# A nanobody against a VRR-NUC domain-containing protein

Our starting design is a nanobody that sits against a patch of helix, strand and loop on its target, a VRR-NUC domain-containing protein. The structures are predicted, and every verdict on binding is computed from them rather than measured.

Target: MTAEMDIQNSIRLELSRHGHYVFRANVGKVKLPNGRIFDTGLPKGFPDLFGFRGTDGKMFFIEVKNEIGKLRQEQKNFQQAMQITPAICGVARSAAEAVRIVEEG

Starting binder: QWQLVESGGGLVQAGGSLRLSCTASGFTGSIIGMGWYRQTAGNEREWVAFIWFIDLTDYADSVKGRFTISRDNAKNTVYLQMNSLKPEDTAVYYCAAFAMYASSSPNGRYIYWGQGTPVTVSS

Predicted structure:
Amino acid sequence: MTAEMDIQNSIRLELSRHGHYVFRANVGKVKLPNGRIFDTGLPKGFPDLFGFRGTDGKMFFIEVKNEIGKLRQEQKNFQQAMQITPAICGVARSAAEAVRIVEEG
Amino acid sequence: QWQLVESGGGLVQAGGSLRLSCTASGFTGSIIGMGWYRQTAGNEREWVAFIWFIDLTDYADSVKGRFTISRDNAKNTVYLQMNSLKPEDTAVYYCAAFAMYASSSPNGRYIYWGQGTPVTVSS
Repeated sequence: MTAEMDIQNSIRLELSRHGHYVFRANVGKVKLPNGRIFDTGLPKGFPDLFGFRGTDGKMFFIEVKNEIGKLRQEQKNFQQAMQITPAICGVARSAAEAVRIVEEG
Repeated sequence: QWQLVESGGGLVQAGGSLRLSCTASGFTGSIIGMGWYRQTAGNEREWVAFIWFIDLTDYADSVKGRFTISRDNAKNTVYLQMNSLKPEDTAVYYCAAFAMYASSSPNGRYIYWGQGTPVTVSS
């Protein structure tokens, strides 16, 4: 079983190699060493990766899962909401799958 | 409480122009994009145009070259300039906002809809 972070890193590299602009999203709240809570400002269900397709600037959002990973309800809600926008949205379990989603979307 | 208020609809002759406005207020999250959709009786709502608040725009093929979406950040308002109108453009036009909230979306909701503004294009 490949760790989701390794898959995520592979996707970022391969999308960049294909000329796309991709960014990693940090989601949630983190307790800082001083006891304060830092909120990243992104909602639960926001996908792991987002960016712009290099050929035309179309936005994409990619949720990354390993072989057995399942979407949480918050992730399903985000995917459903994105269906009414012109953005490319999908779930990828490999770099090849992510490239296909972005380039064929 | 949040609101999306459309205006600018009405009756116009074919070949004419209309400008729709949609003003957003009362959102506690960040609106990251807004769009226009239209619906005729008995049919599903059809996407028309969308603007991401990084000023990236996209249009349905049926309106490219005739419609322009734009925004005014100072007024928190999005516009749809509709030129060269055709009878086929007759519909109720709805504004939609895609909003992101800190931590989690209330009730899992990302898309917010206005009440609609009717547009009739006569031949």

Numbering is sequential along each chain, with no antibody scheme. The binder's CDR2 loop meets target F52, K58, M59 and T85 to A87. CDR3 spans the target loop around P43 and the helix from N77 to I84, while framework residues cover target I84 and P86. All replacements are in the binder.

## CDR3 and CDR1 beside the target's loops and helix

Binder Y101 only grazes target G41, L42 and P43. Does Y to P at position 101 undermine what the starting design already does well?

Prediction: No, it builds on it, and we keep the replacement. P101 rests against target P43. Proline's compact ring may fit better here, or may steady CDR3.

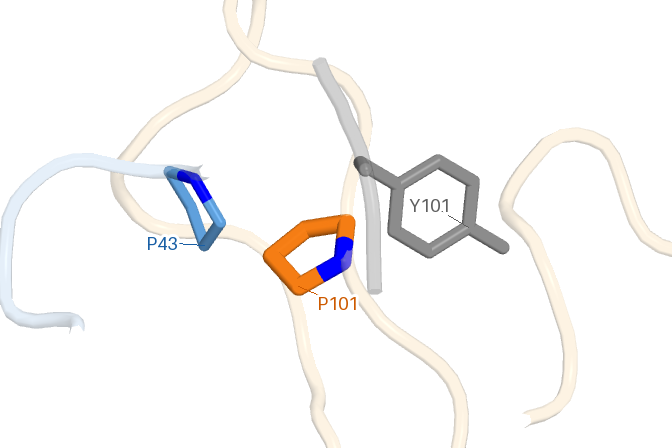
Y to P at position 101, with the old side chain gray, the new one orange and target P43 blue. Throughout, dashed lines are the polar contacts of just the one model drawn; the text counts only contacts that most of the models share.

Binder I111 lies against target A81 and I84. Compare the variant carrying I to T at position 111 with the best design so far: which binds more tightly?

Prediction: The best design so far, so I111 stays. T111 keeps target I84 but loses A81. Elsewhere, binder F98 gains target T85 and binder I54 loses target F52. The cost may come from this rearrangement as much as from threonine itself.

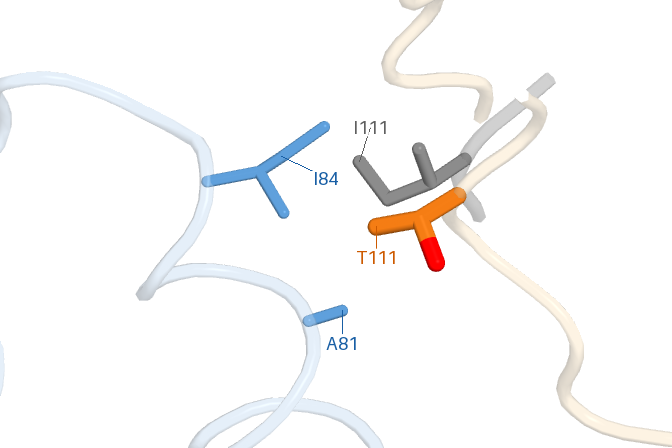
I to T at position 111, beside target A81 and I84.

Binder G33, in CDR1, makes no consistent contact. Does G to L at position 33 strengthen binding?

Prediction: Yes, and it is carried forward. L33 meets target T85 and the pose shifts: binder S30, I32 and F53 gain target P43, F46 and F38, respectively, while binder D58 leaves target P86 and binder P101 leaves target P43. The benefit plausibly comes from this reseating.

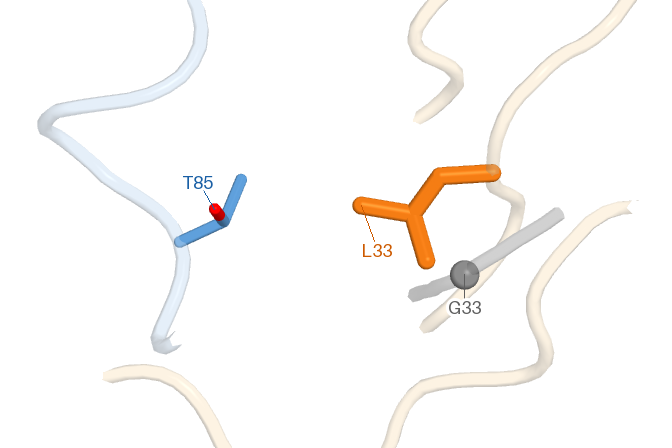
G to L at position 33, beside target T85.

## Around CDR2 and the target's strands

Binder W52 touches target M59, F61, M82, T85 and A87, and binder D58 forms a salt bridge with target K58. What happens to recognition with W to I at position 52 and D to N at position 58?

Prediction: Recognition suffers badly, and neither is kept. No reliable pose emerges. Losing the broad ring, the charge or both could be responsible.

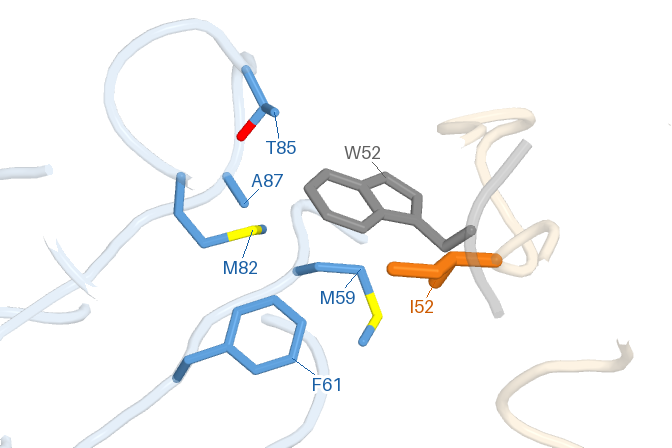
W to I at position 52, among target M59, F61, M82, T85 and A87.

Binder F50 covers target T85 and P86, and binder L56 covers target F52 and M59. What do you predict for target engagement after F to R at position 50 and L to N at position 56?

Prediction: Probably far weaker engagement, so both are dropped. The variant cannot be placed with confidence. Both replacements put polar groups on largely nonpolar surface, a likely cost that we cannot apportion between them.

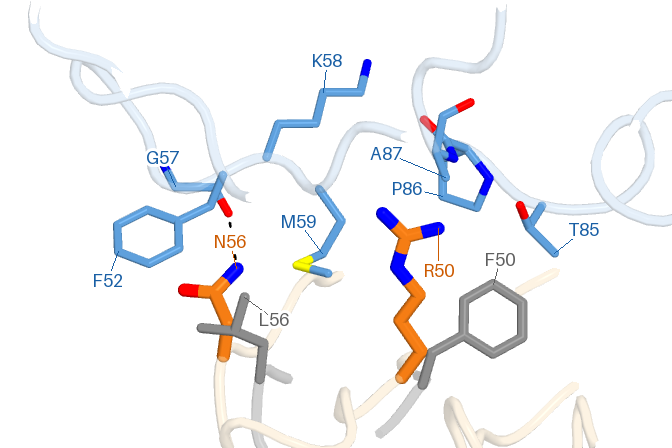
F to R at position 50 and L to N at position 56, near target F52, M59, T85 and P86.

With L33 now in place, binder I111 still touches target A81 and I84. Suppose we repeat I to T at position 111: is that an upgrade?

Prediction: No, more of a wash, and I111 remains. T111 only brushes those residues. Since the same replacement hurts before the pose shifts, this contact's value seems to depend on context.

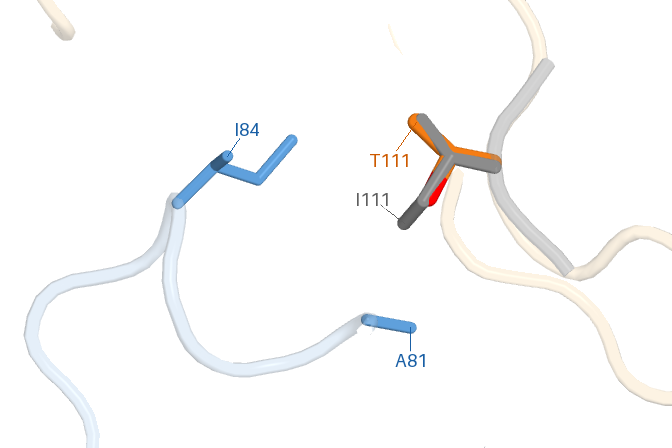
I to T at position 111, next to target A81 and I84.

Binder F53 nestles among target F38, F46, F50, M59 and F61, with a backbone hydrogen bond to R36. Binder L56 touches target F52 and M59. Do F to Y at position 53 and L to E at position 56 undermine the best design so far?

Prediction: Yes, severely, and we keep neither. The pose is uncertain. Burying a hydroxyl or a carboxylate among hydrophobic side chains is probably costly, though neither replacement is tested alone.

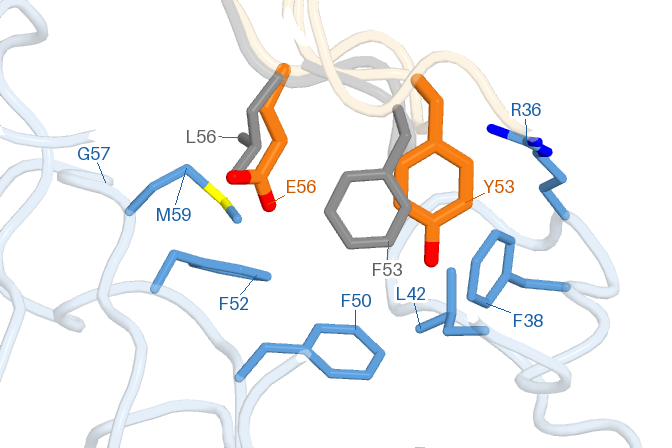
F to Y at position 53 and L to E at position 56, laid onto the earlier pose near target F38, F50, F52 and M59.

Binder L33 touches target T85, and binder D55 forms a salt bridge with target R36. Which binds more tightly, the best design so far or a variant with L to T at position 33 and D to V at position 55?

Prediction: The best design so far, by a wide margin, so it stands. Neither new residue holds a steady contact. Binder I54 loses target L32 and M59, while binder D58 regains target P86. Disturbed CDR2 packing may contribute, but we cannot single out either replacement.

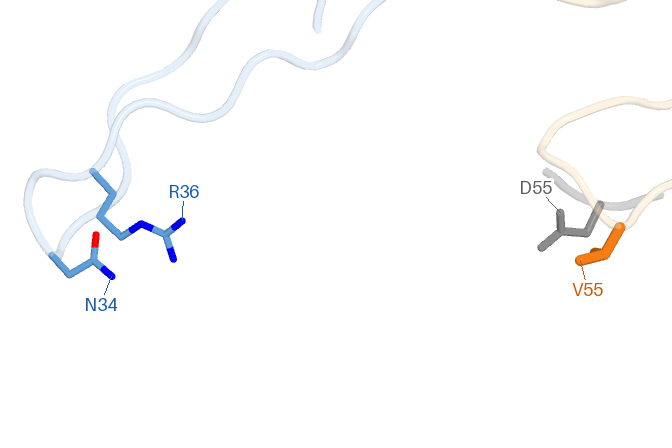
D to V at position 55, near target N34 and R36.

Binder I54 contacts target L32, F52 and M59, and binder M100 contacts target P43, G45, F46 and F78. Do I to N at position 54 and M to F at position 100 strengthen binding?

Prediction: No, binding gets much weaker, and both are set aside. There is no dependable pose to inspect. Asparagine may be too polar, or phenylalanine too rigid for the space that flexible methionine fills.

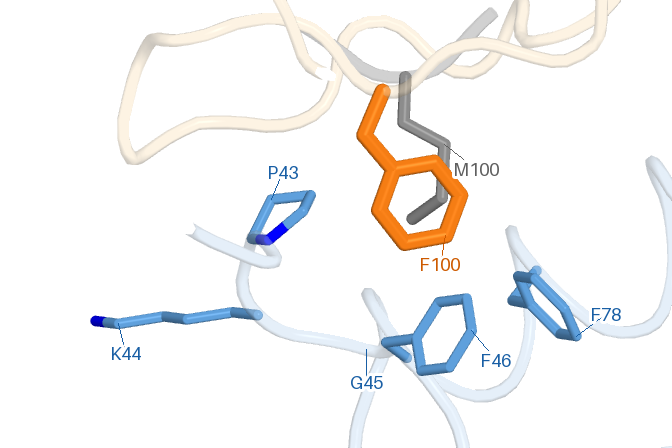
M to F at position 100, among target P43, G45, F46 and F78.

Now take binder I54 alone, against target L32, F52 and M59. How does I to R at position 54 affect recognition?

Prediction: Recognition suffers greatly, so I54 stays. The variant finds no convincing placement. A long, charged side chain probably suits this hydrophobic patch poorly.

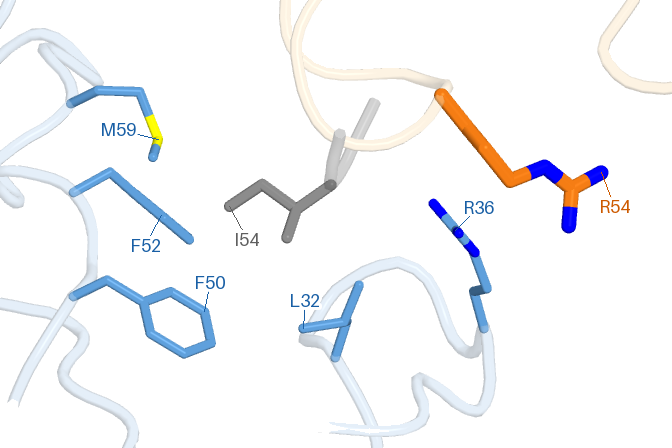
I to R at position 54, laid onto the earlier pose near target L32, R36, F52 and M59.

Binder W52 reaches from target M59 and F61 across to M82, T85 and A87. What follows for engagement from W to V at position 52?

Prediction: Probably far weaker engagement, and W52 is retained. Again the pose is unresolved. Valine is hydrophobic too, so the likely loss is the size and flat surface of tryptophan's ring.

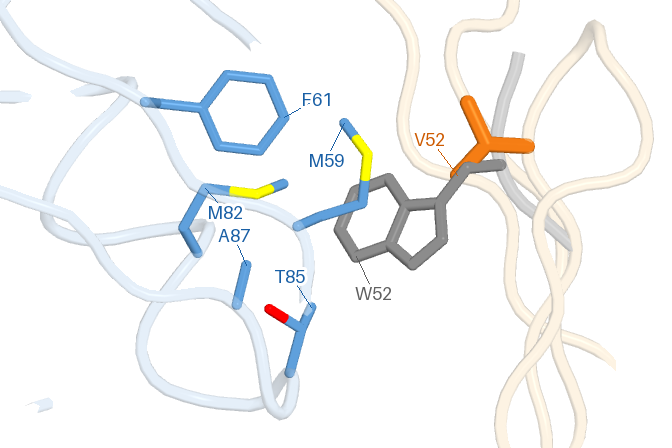
W to V at position 52, laid onto the earlier pose among target M59, F61, M82, T85 and A87.

## The centre of the interface and its rim

Binder F98 leans on target F78, A81 and M82. Suppose we swap in F to P at position 98: is that an upgrade?

Prediction: No, a steep downgrade, which we discard. No trustworthy pose results. Proline removes the aromatic ring and a backbone hydrogen bond donor, and may distort the base of CDR3.

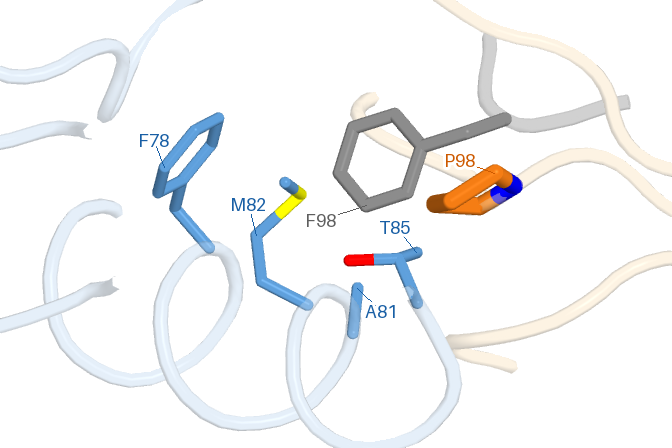
F to P at position 98, beside target F78, A81, M82 and T85.

Binder S30 touches target P43, and binder W52 spans target M59, F61, M82, T85 and A87. Do S to L at position 30 and W to L at position 52 undermine binding?

Prediction: Yes, heavily, and neither goes forward. The binder's placement is unclear. Losing tryptophan could be enough, judging by the valine variant, so we learn little about position 30.

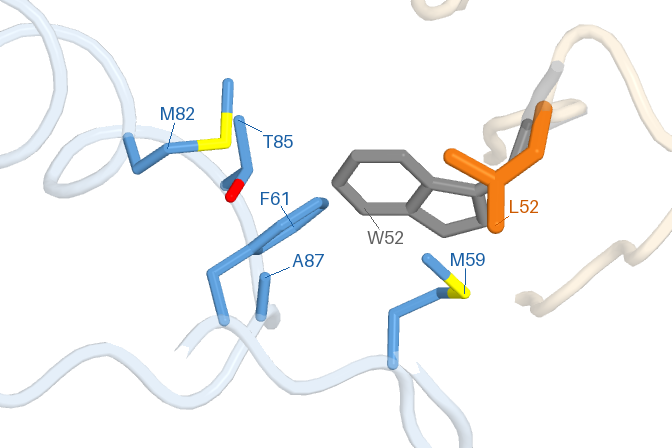
W to L at position 52, laid onto the earlier pose among target M59, F61, M82, T85 and A87.

Binder D55 lies against target R36 and pairs with its charge. Which binds more tightly, the variant with D to G at position 55 or the best design so far?

Prediction: Neither; they look equivalent, and D55 stays. G55 has no lasting contact, binder I54 loses target L32, and binder D58 gains target P86. The salt bridge appears dispensable, so its loss alone is unlikely to explain the variant carrying T33 and V55.

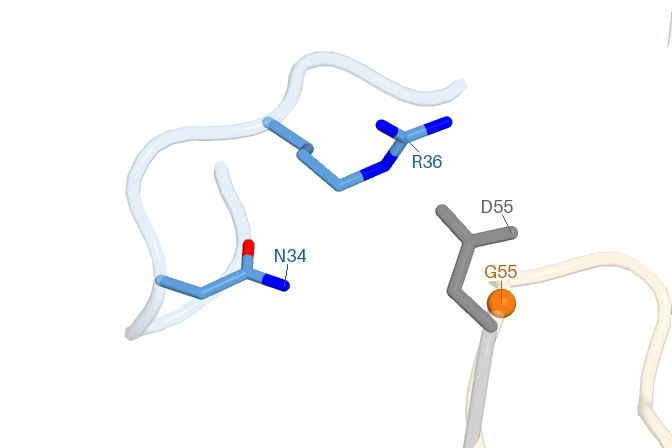
D to G at position 55, near target N34 and R36.

Binder P106 makes a backbone hydrogen bond to target N77. Does P to I at position 106 strengthen binding?

Prediction: No, binding stays about the same, and we keep P106. I106 merely skims target E74 and N77, suggesting that the hydrogen bond adds little.

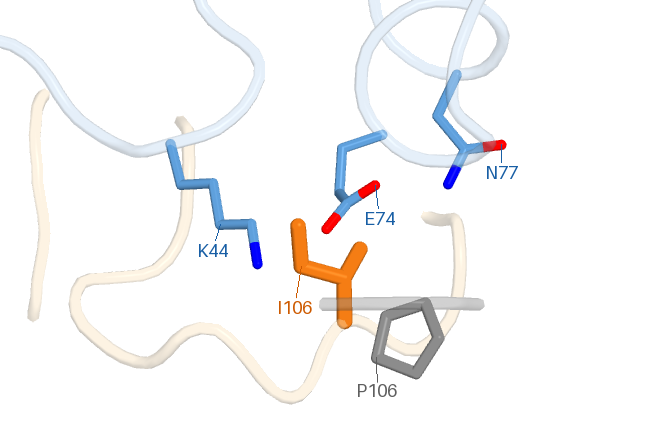
P to I at position 106, near target K44, E74 and N77.

Binder L56 sits against target F52 and M59. What does L to F at position 56 do to recognition?

Prediction: Recognition suffers, so L56 remains. F56 keeps target F52 but loses M59. Shape seems to matter alongside hydrophobicity, with branched leucine reaching both partners.

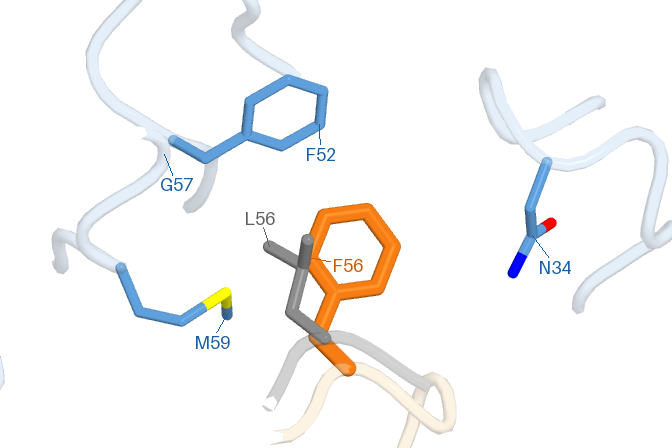
L to F at position 56, beside target F52 and M59.

Binder L33 touches target T85, and binder F98 touches target F78, A81 and M82. What do you expect for engagement from L to T at position 33 with F to I at position 98?

Prediction: Probably stronger engagement, and both are kept. T33 only grazes target T85. I98 holds target A81 and M82 and trades F78 for I84, while binder D58 regains target P86. Isoleucine may fit the helix better, but neither replacement is isolated, so the credit belongs to the pair.

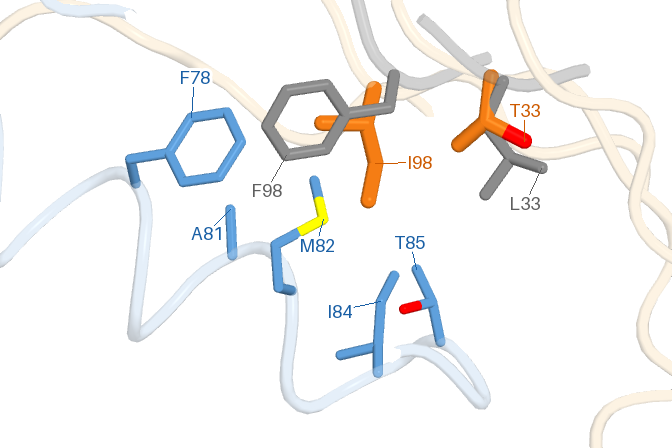
F to I at position 98 and L to T at position 33, near target F78, A81, M82, I84 and T85.

## The whole interface

The best design overall differs from the start at T33, I98 and P101. It is predicted to bind far better, and its interface is modelled with confidence.

Final binder: QWQLVESGGGLVQAGGSLRLSCTASGFTGSIITMGWYRQTAGNEREWVAFIWFIDLTDYADSVKGRFTISRDNAKNTVYLQMNSLKPEDTAVYYCAAIAMPASSSPNGRYIYWGQGTPVTVSS

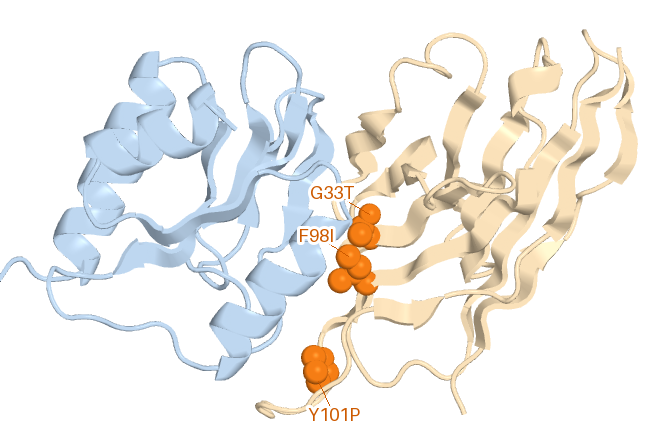
The final complex, with the target pale blue, the binder pale orange and side chains that differ from the start as orange spheres.

What does this target want? The predictions favor a hydrophobic CDR2: a broad aromatic at binder position 52, and aliphatic side chains at 54 and 56, all meeting target M59. Binder F50 and F53 extend that surface and M100 reaches target F46 and F78, though these three are changed only in paired variants. On the target helix, the favored design uses binder I98, accompanied by T33, with Y37, Y110, I111 and W113 completing the cover. Proline is preferred to tyrosine at 101 in the starting context.

The polar contacts of binder D55 and P106 look more negotiable. The predictions argue against shrinking W52, putting arginine at 54, phenylalanine at 56 or proline at 98, and more broadly against bringing polar or charged groups into the hydrophobic contacts of CDR2.